# Designing a minibinder for a PepSY domain-containing protein

Target, a PepSY domain-containing protein from Pseudomonadota (possibly one domain of it): MSARLGYIPRVTLPRFLLLTGLLLLPLAPAQADRDDWRRLGCRNEQDCARQALERGEIRPLEDVLAVARRAVPGDIVGVELDRDDGRWVYEIKVLTAGGKRREIEIEATTLRILEID

Starting binder: ERKFKSKEDFARAFLEDLEREEGVDASKFLPAFLKGSDGEEGFLPFPSSSASPEERAKAWRLADEYERLLPNLPQ

Backbone model:
């Protein structure tokens, strides 16, 4: 009985694929930036970050926070992870005791501090 | 439909739902936001070393649901 495969359920492809002329142009790597996640085995950027963390390609946040606290004492008030140019970078926001806001960029793979403020 | 006052409010709501709906100790997770090169945002519940594989899986499933709520953040 059934094939769960489903056949092509989708895609009102006609409009898209009528652009086979699009294929004539080197659908350049730039067009593939949305597809990069699939070539990396990910559904989207969030899923890629999760997989990188699970594979150990991104150092654990605990390690990063230890580096950040040594570099800039204060309360951590924000953490962001940035994907730029094939690299994961933590951005740690710290509120110092004097009320000054500082930001620390730390390369997620190596824990190297890239920039402060 | 849920609205959030800030990224901090979003993260707090996530942690509350993680405890309330999944039964997972939220203190094992530190939420963070993801910025892509295309300006797209994501949300990551970073686990501590004490979070079990099952707890991590639950947090990531909830984070996938929360990803759809990111447009409800004020800019």
């Amino acid at each position: 009985m059934s094939a769960r495969l489903g056949y092509i359920p989708r895609v009102t492809l006609p409009r898209f694929l009528l652009l086979t002329g699009l294929l004539l142009l080197p659908l350049a790597p730039a067009q593939a930036d949305r597809d990069d996640w699939r070539r990396l085995g990910c559904r989207n950027e969030q899923d890629c970050a999760r997989q990188a963390l699970e594979r150990g390609e991104i150092r654990p946040l605990e390690d990063v926070l230890a580096v950040a606290r040594r570099a800039v004492p204060g309360d951590i008030v924000g953490v962001e992870l940035d994907r730029d140019d094939g690299r994961w970078v933590y951005e740690i926001k710290v509120l110092t005791a004097g009320g000054k806001r500082r930001e620390i960029e730390i390369e997620a793979t190596t824990l190297r501090i890239l920039e402060i403020d | 439909e849920r609205k959030f006052k800030s990224k901090e409010d979003f993260a707090r709501a996530f942690l509350e739902d993680l405890e309330r709906e999944e039964g997972v100790d939220a203190s094992k997770f530190l939420p963070a936001f993801l910025k892509g090169s295309d300006g797209e945002e994501g949300f990551l519940p970073f686990p501590s070393s004490s979070a079990s594989p099952e707890e991590r899986a639950k947090a990531w499933r909830l984070a996938d649901e929360y990803e759809r709520l990111l447009p409800n953040l004020p800019q």

The target site combines helical residues, including E45, Q46, R50, L53, L61 and E62, with strand residues, including V77, V79, E80, L81 and Y90. The binder's first strand pairs with target V79 and L81 through the backbone of F33, and its second strand and both helices add contacts.

All structures and binding effects here come from computer modelling, not measurement. Below, residues belong to the binder unless marked as the target's.

## The first strand and the flanking loop and helices

Trial 1. What do E8->R and L34->Y do together? E8, in the first helix, grazes target V77, while L34, in the first strand, rests against target E45, Q46 and L81.

Prediction: The pair is expected to hurt, so the starting design remains the running best. The variant cannot be placed reliably on the target, leaving no contacts to explain the loss or single out either mutation.

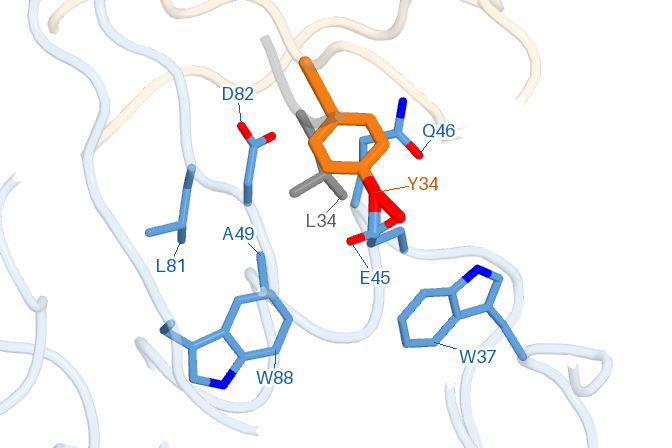
L34->Y near target E45, Q46 and L81, with the old side chain gray, the new one orange and target residues blue. Here and below, any dashes link polar atoms that lie close in one sampled model; the text follows the consensus of the predictions, so the two can differ.

Trial 2. Loop residue S49 makes a backbone hydrogen bond to target E62. What follows from S49->T?

Prediction: The mutation is predicted to be harmless, but is not kept. T49 trades that bond for contact with target P60, perhaps an even exchange.

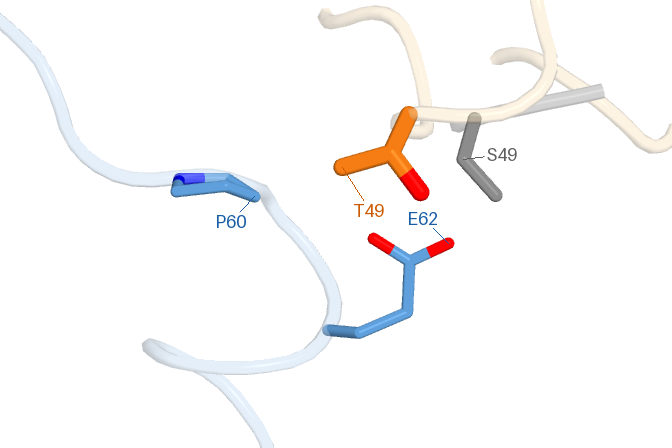
S49->T beside target P60 and E62.

Trial 3. What about S49->N, at that same bond, with W60->Y in the second helix, where tryptophan lies against target R50?

Prediction: Modelled affinity hardly moves, and neither mutation is kept. N49 preserves the bond. Y60 still meets target R50 and hydrogen-bonds to target E54, which also gains a salt bridge from R56. These polar additions may only repay the cost of displacing water.

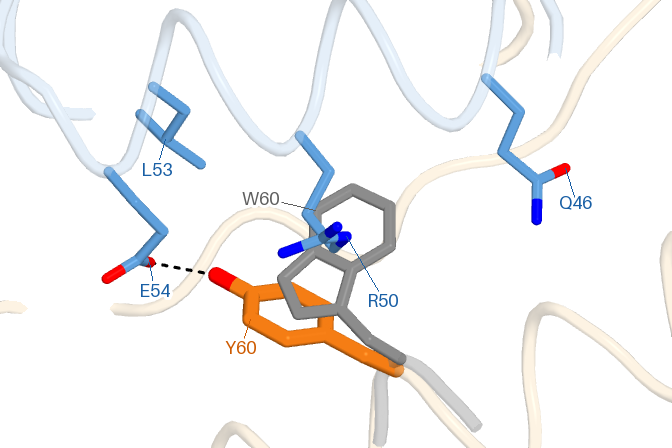
W60->Y with target R50, L53 and E54.

## The second strand

Trial 4. F46 sits against target L53, L61, L81 and Y90. How does F46->L fare?

Prediction: Predicted affinity is much higher, and this becomes the running best. L46 keeps those partners except target L81, while D64 and E67 lose hydrogen bonds to target Q46 and N44, respectively. This hydrophobic patch probably accommodates a smaller aliphatic side chain more easily than a rigid ring.

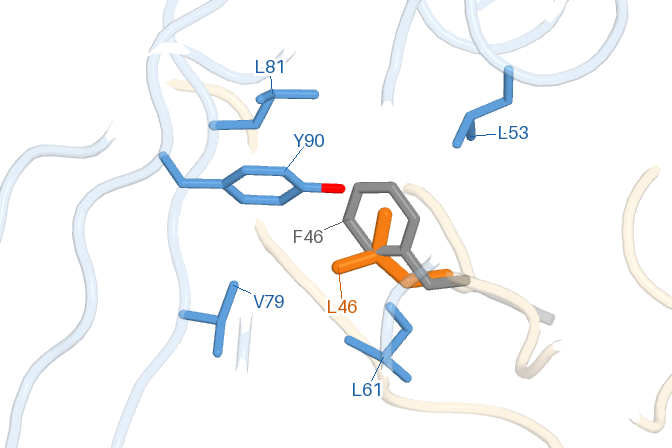
F46->L among target L53, L61, L81 and Y90.

Trial 5. L46 now touches target L53, L61 and Y90. What does L46->V do?

Prediction: The modelled interface improves, and V46 is carried forward. Valine contacts target P60 and Y90, P47 forms a backbone-to-backbone hydrogen bond with target L61, and S48 bonds to target E62. D64 also regains its bond. The shorter, beta-branched side chain may let the neighbouring backbone settle against the target.

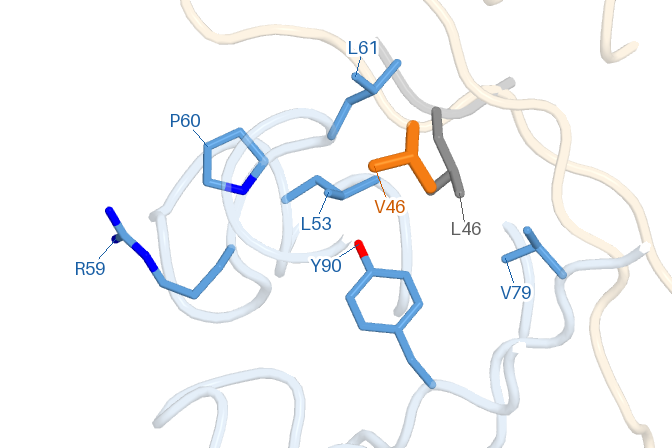
L46->V among target L53, P60, L61 and Y90.

Trial 6. F43 makes a backbone hydrogen bond to target Q46. What is the effect of F43->N?

Prediction: The predicted effect is strongly negative, and F43 stays. No dependable binding arrangement emerges, so contacts cannot supply a reason. Possibly the ring supports the binder's own fold in a way that small, polar asparagine cannot.

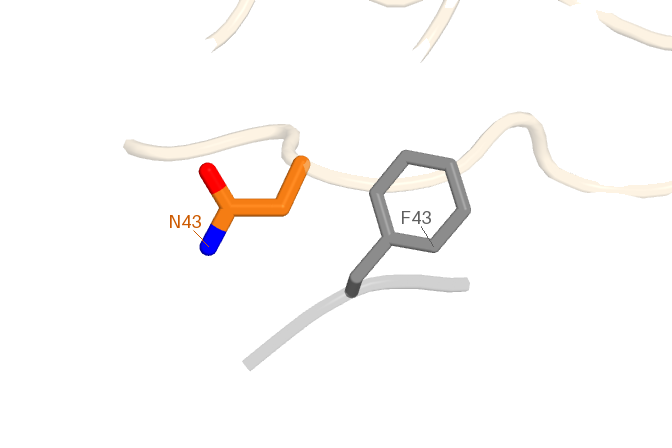
F43->N laid onto the earlier design's pose, with no target residue close enough to draw.

## In and around the strand pair

Trial 7. G36, in the first strand, only brushes target E45. What happens with G36->Q?

Prediction: Expected affinity is about the same, so G36 stays. Glutamine lies against target E45, and S37 gains a backbone hydrogen bond to that residue. Contacts lost by L44, V46 and D64 may cancel these gains.

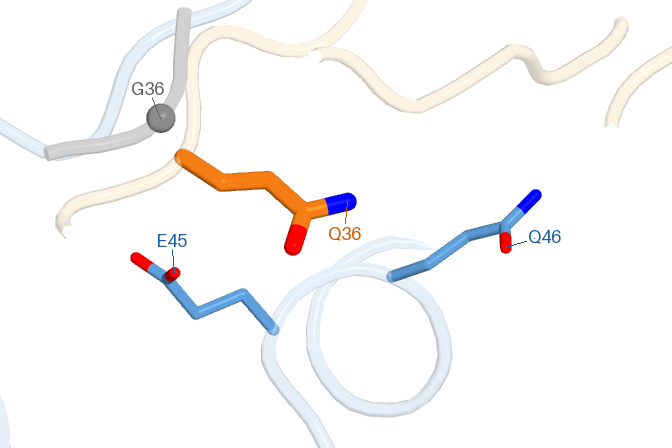
G36->Q beside target E45 and Q46.

Trial 8. How do E22->Y and P45->A fare together? E22, in the first helix, has no lasting target contact, and P45, in the second strand, skims target L53.

Prediction: The pair is predicted to be helpful, and both join the running best. Neither new residue steadily touches the target, but E8 now rests on target V77, and target R50 gains contact with L44 and a backbone hydrogen bond from W60. The benefit seems indirect, perhaps a shift in how the binder sits, and cannot be assigned to either mutation.

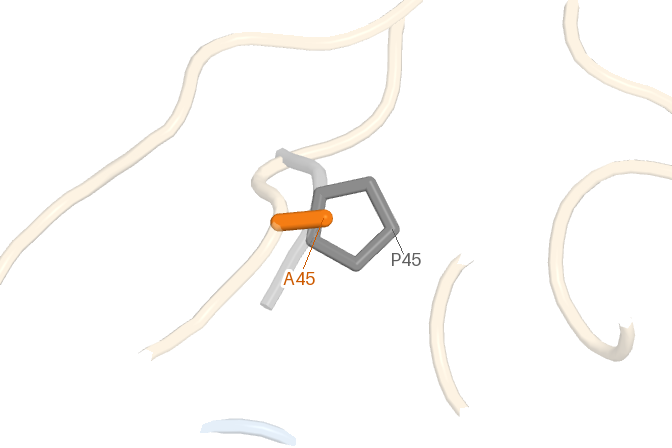
P45->A, with no target residue near enough to show.

Trial 9. S37 hydrogen-bonds to target D33, while G42 has no regular target partner. What do S37->P and G42->Y bring?

Prediction: The predicted effect is neutral, and neither is kept. Proline gives up the bond and meets target W37. Y42 lies against target N44, E45 and Q46, and E67 bonds to target Q46. The new contacts may simply offset the lost bond.

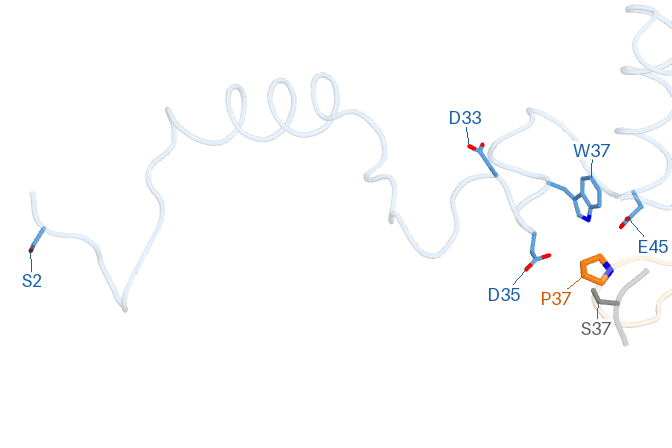
S37->P near target D33, W37 and E45.

Trial 10. Neither E41, in the second strand, nor P74, near the binder's end, consistently touches the target. What comes of E41->L with P74->L?

Prediction: Computed affinity is essentially unchanged, and the running best stands. K35 gains contact with target E80, but neither leucine engages the target, probably leaving the added hydrophobic surface unused.

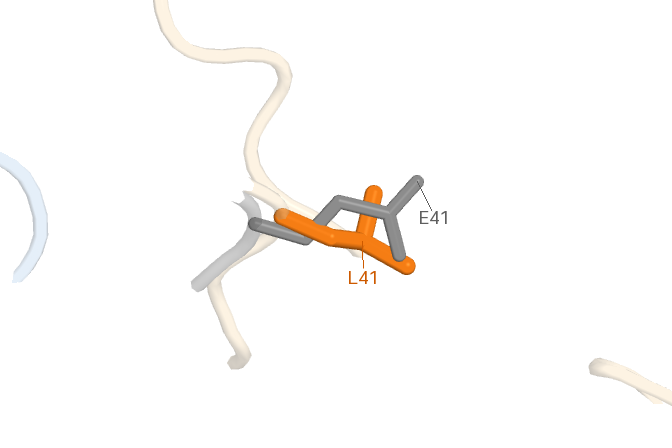
E41->L, with no target residue within drawing range.

## The strands and the first helix

Trial 11. L34 still rests against target E45, Q46 and L81. What does L34->G do?

Prediction: Predicted affinity is lower, so L34 stays. Glycine only grazes target E45, L81 and D82, and L44 loses target L53. New contacts from K35, S48 and S49 apparently cannot replace the packing that leucine supplies.

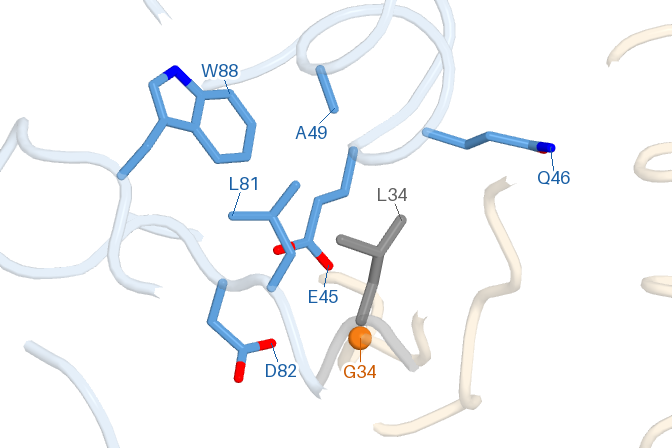
L34->G near target E45, Q46, L81 and D82.

Trial 12. How does L34->A fare at the same spot against target E45, Q46 and L81?

Prediction: The modelled interface deteriorates sharply, and the mutation is dropped. Alanine reaches only target E45, and L44 loses target R50 and L53, although K35, S48 and S49 again gain contacts. A methyl group is probably too short to fill the space. The contacts do not clearly explain why it fares worse than glycine.

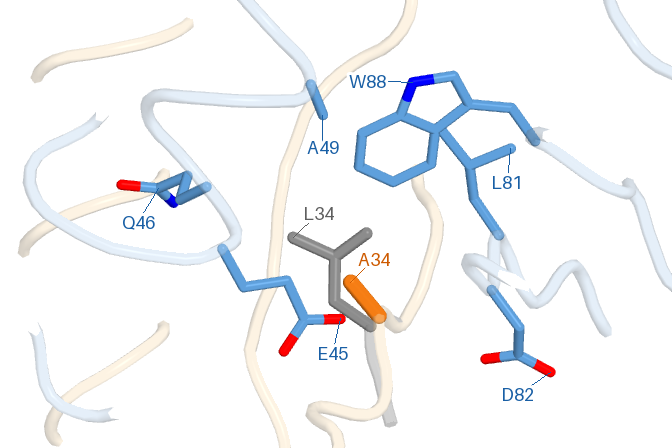
L34->A near target E45, Q46 and L81.

Trial 13. What does G42->Y do alone, at a second-strand position with no steady target partner?

Prediction: It is expected to make little difference and is not kept. Tyrosine meets target N44 and Q46, and S37 and E67 gain hydrogen bonds, but L44 loses target L53. Gains and losses may balance.

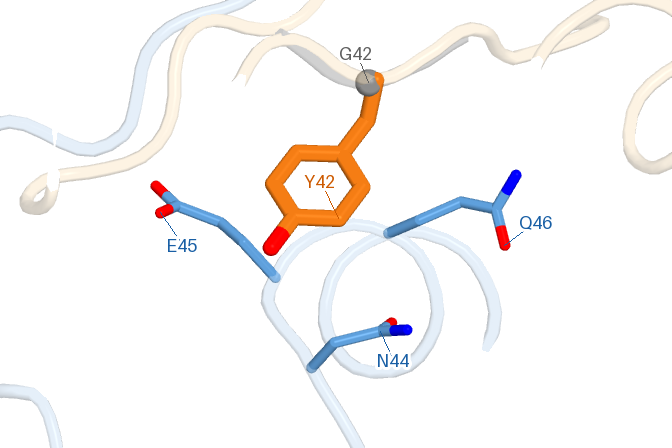
G42->Y beside target N44, E45 and Q46.

Trial 14. E8 now touches target V77 and forms a salt bridge with target R101, while L34 meets target E45, Q46 and L81. What follows from E8->A with L34->H?

Prediction: The pair is predicted to be very harmful, and the running best stands. A8 loses the bridge and scarcely reaches target V77. H34 keeps target E45 and Q46 but not L81, and L44 loses target R50 and L53, despite gains elsewhere. Polar histidine may substitute poorly for leucine, though this trial cannot separate the mutations.

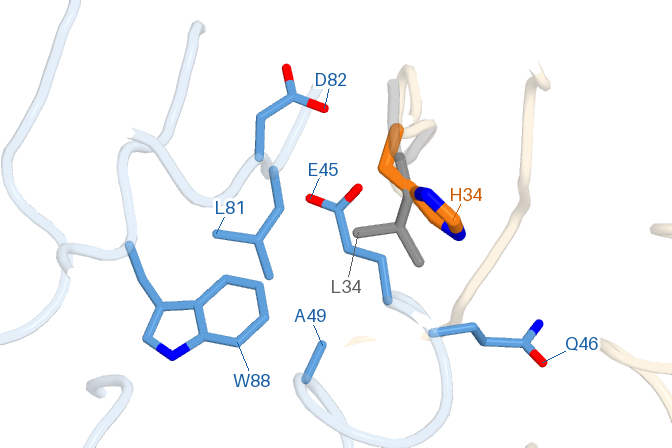
L34->H near target E45, Q46 and L81.

Trial 15. What about E8->F alone, replacing the glutamate that meets target V77 and R101?

Prediction: Modelled affinity holds about level, and E8 stays. Phenylalanine keeps target V77 without the salt bridge, and S37 gains contact with target R34. The bridge appears dispensable, which suggests, without proving, that H34 drives the previous loss.

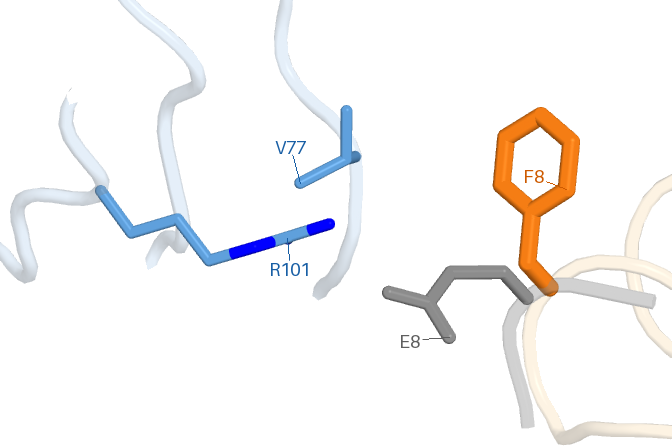
E8->F beside target V77 and R101.

## The second strand and the loop before it

Trial 16. V46 contacts target P60 and Y90. What does V46->L do with Y22 and A45 in place?

Prediction: Predicted affinity is much lower, and V46 stays. Leucine again touches target L53, L61 and Y90, but P47 loses its backbone bond to target L61, and E8 and L44 lose packing contacts. This supports the idea that extra bulk here holds the neighbouring backbone away.

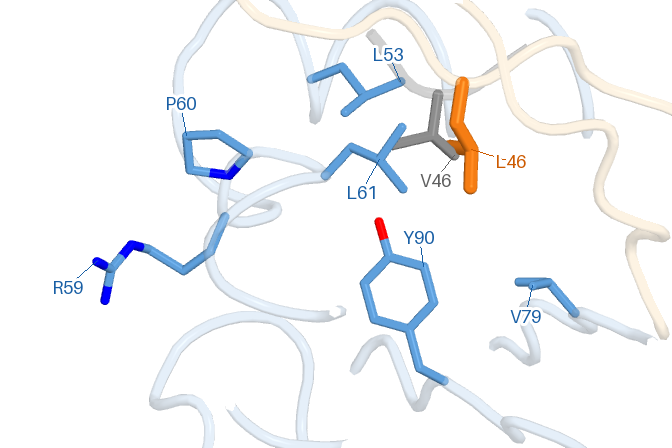
V46->L among target L53, P60, L61 and Y90.

Trial 17. Loop residue D38 lightly touches target D33. What is the effect of D38->S?

Prediction: The mutation is predicted to be harmless, but is not kept. Serine has no lasting target contact. The original acidic pair is probably too loosely associated for removing a charge to matter.

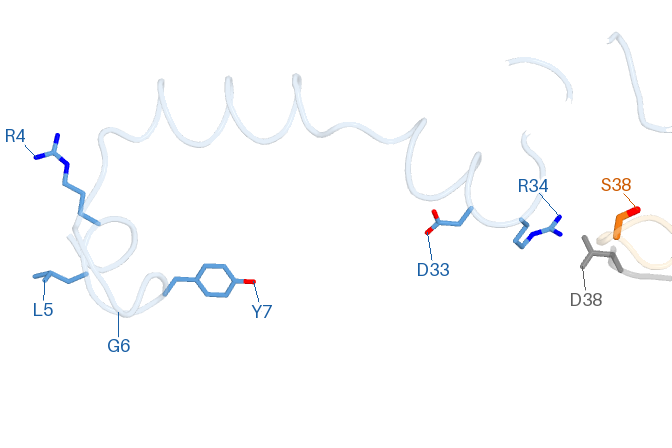
D38->S near target D33 and R34.

## What this target wants from a binder

The overall best comes from trial 8. It carries E22->Y, P45->A and F46->V, with a confidently modelled interface and much higher predicted affinity than the start.

Final binder: ERKFKSKEDFARAFLEDLEREYGVDASKFLPAFLKGSDGEEGFLAVPSSSASPEERAKAWRLADEYERLLPNLPQ

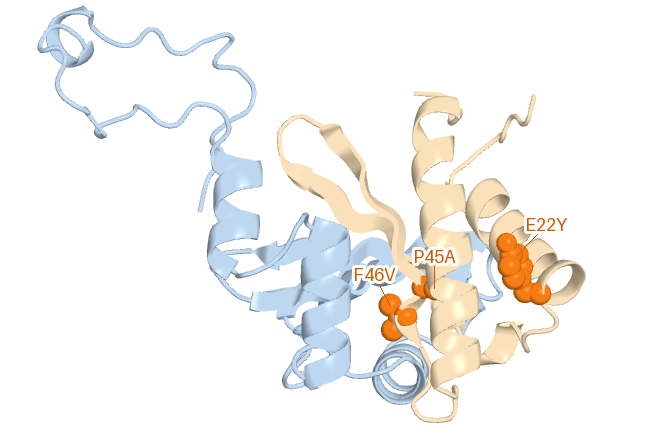
The final complex, with the target pale blue, the binder pale orange and side chains that differ from the start as orange spheres.

The predictions favor backbone pairing supported by well-sized hydrophobic side chains. F33 pairs with target V79 and L81, L30 and A32 cover target V79, and K7 forms a salt bridge with target E80. Elsewhere, L44, W60 and D64 engage target R50, while S48 and S49 bond to target E62.

At position 46, they favor compact valine over leucine, and leucine over phenylalanine, with valine accompanied by a backbone bond from P47 to target L61. Position 34 does best with leucine, which reaches target L81, and position 43 with phenylalanine rather than asparagine. Y22 and A45 are supported only as a pair.

The predictions argue against shrinking L34 to glycine or alanine. Tyrosine and histidine there are also suspect, though each is tested only alongside another mutation. Extra contacts at positions 36, 42 and 60 bring no clear predicted gain, so fit at the hydrophobic positions appears to matter more than adding contacts around them.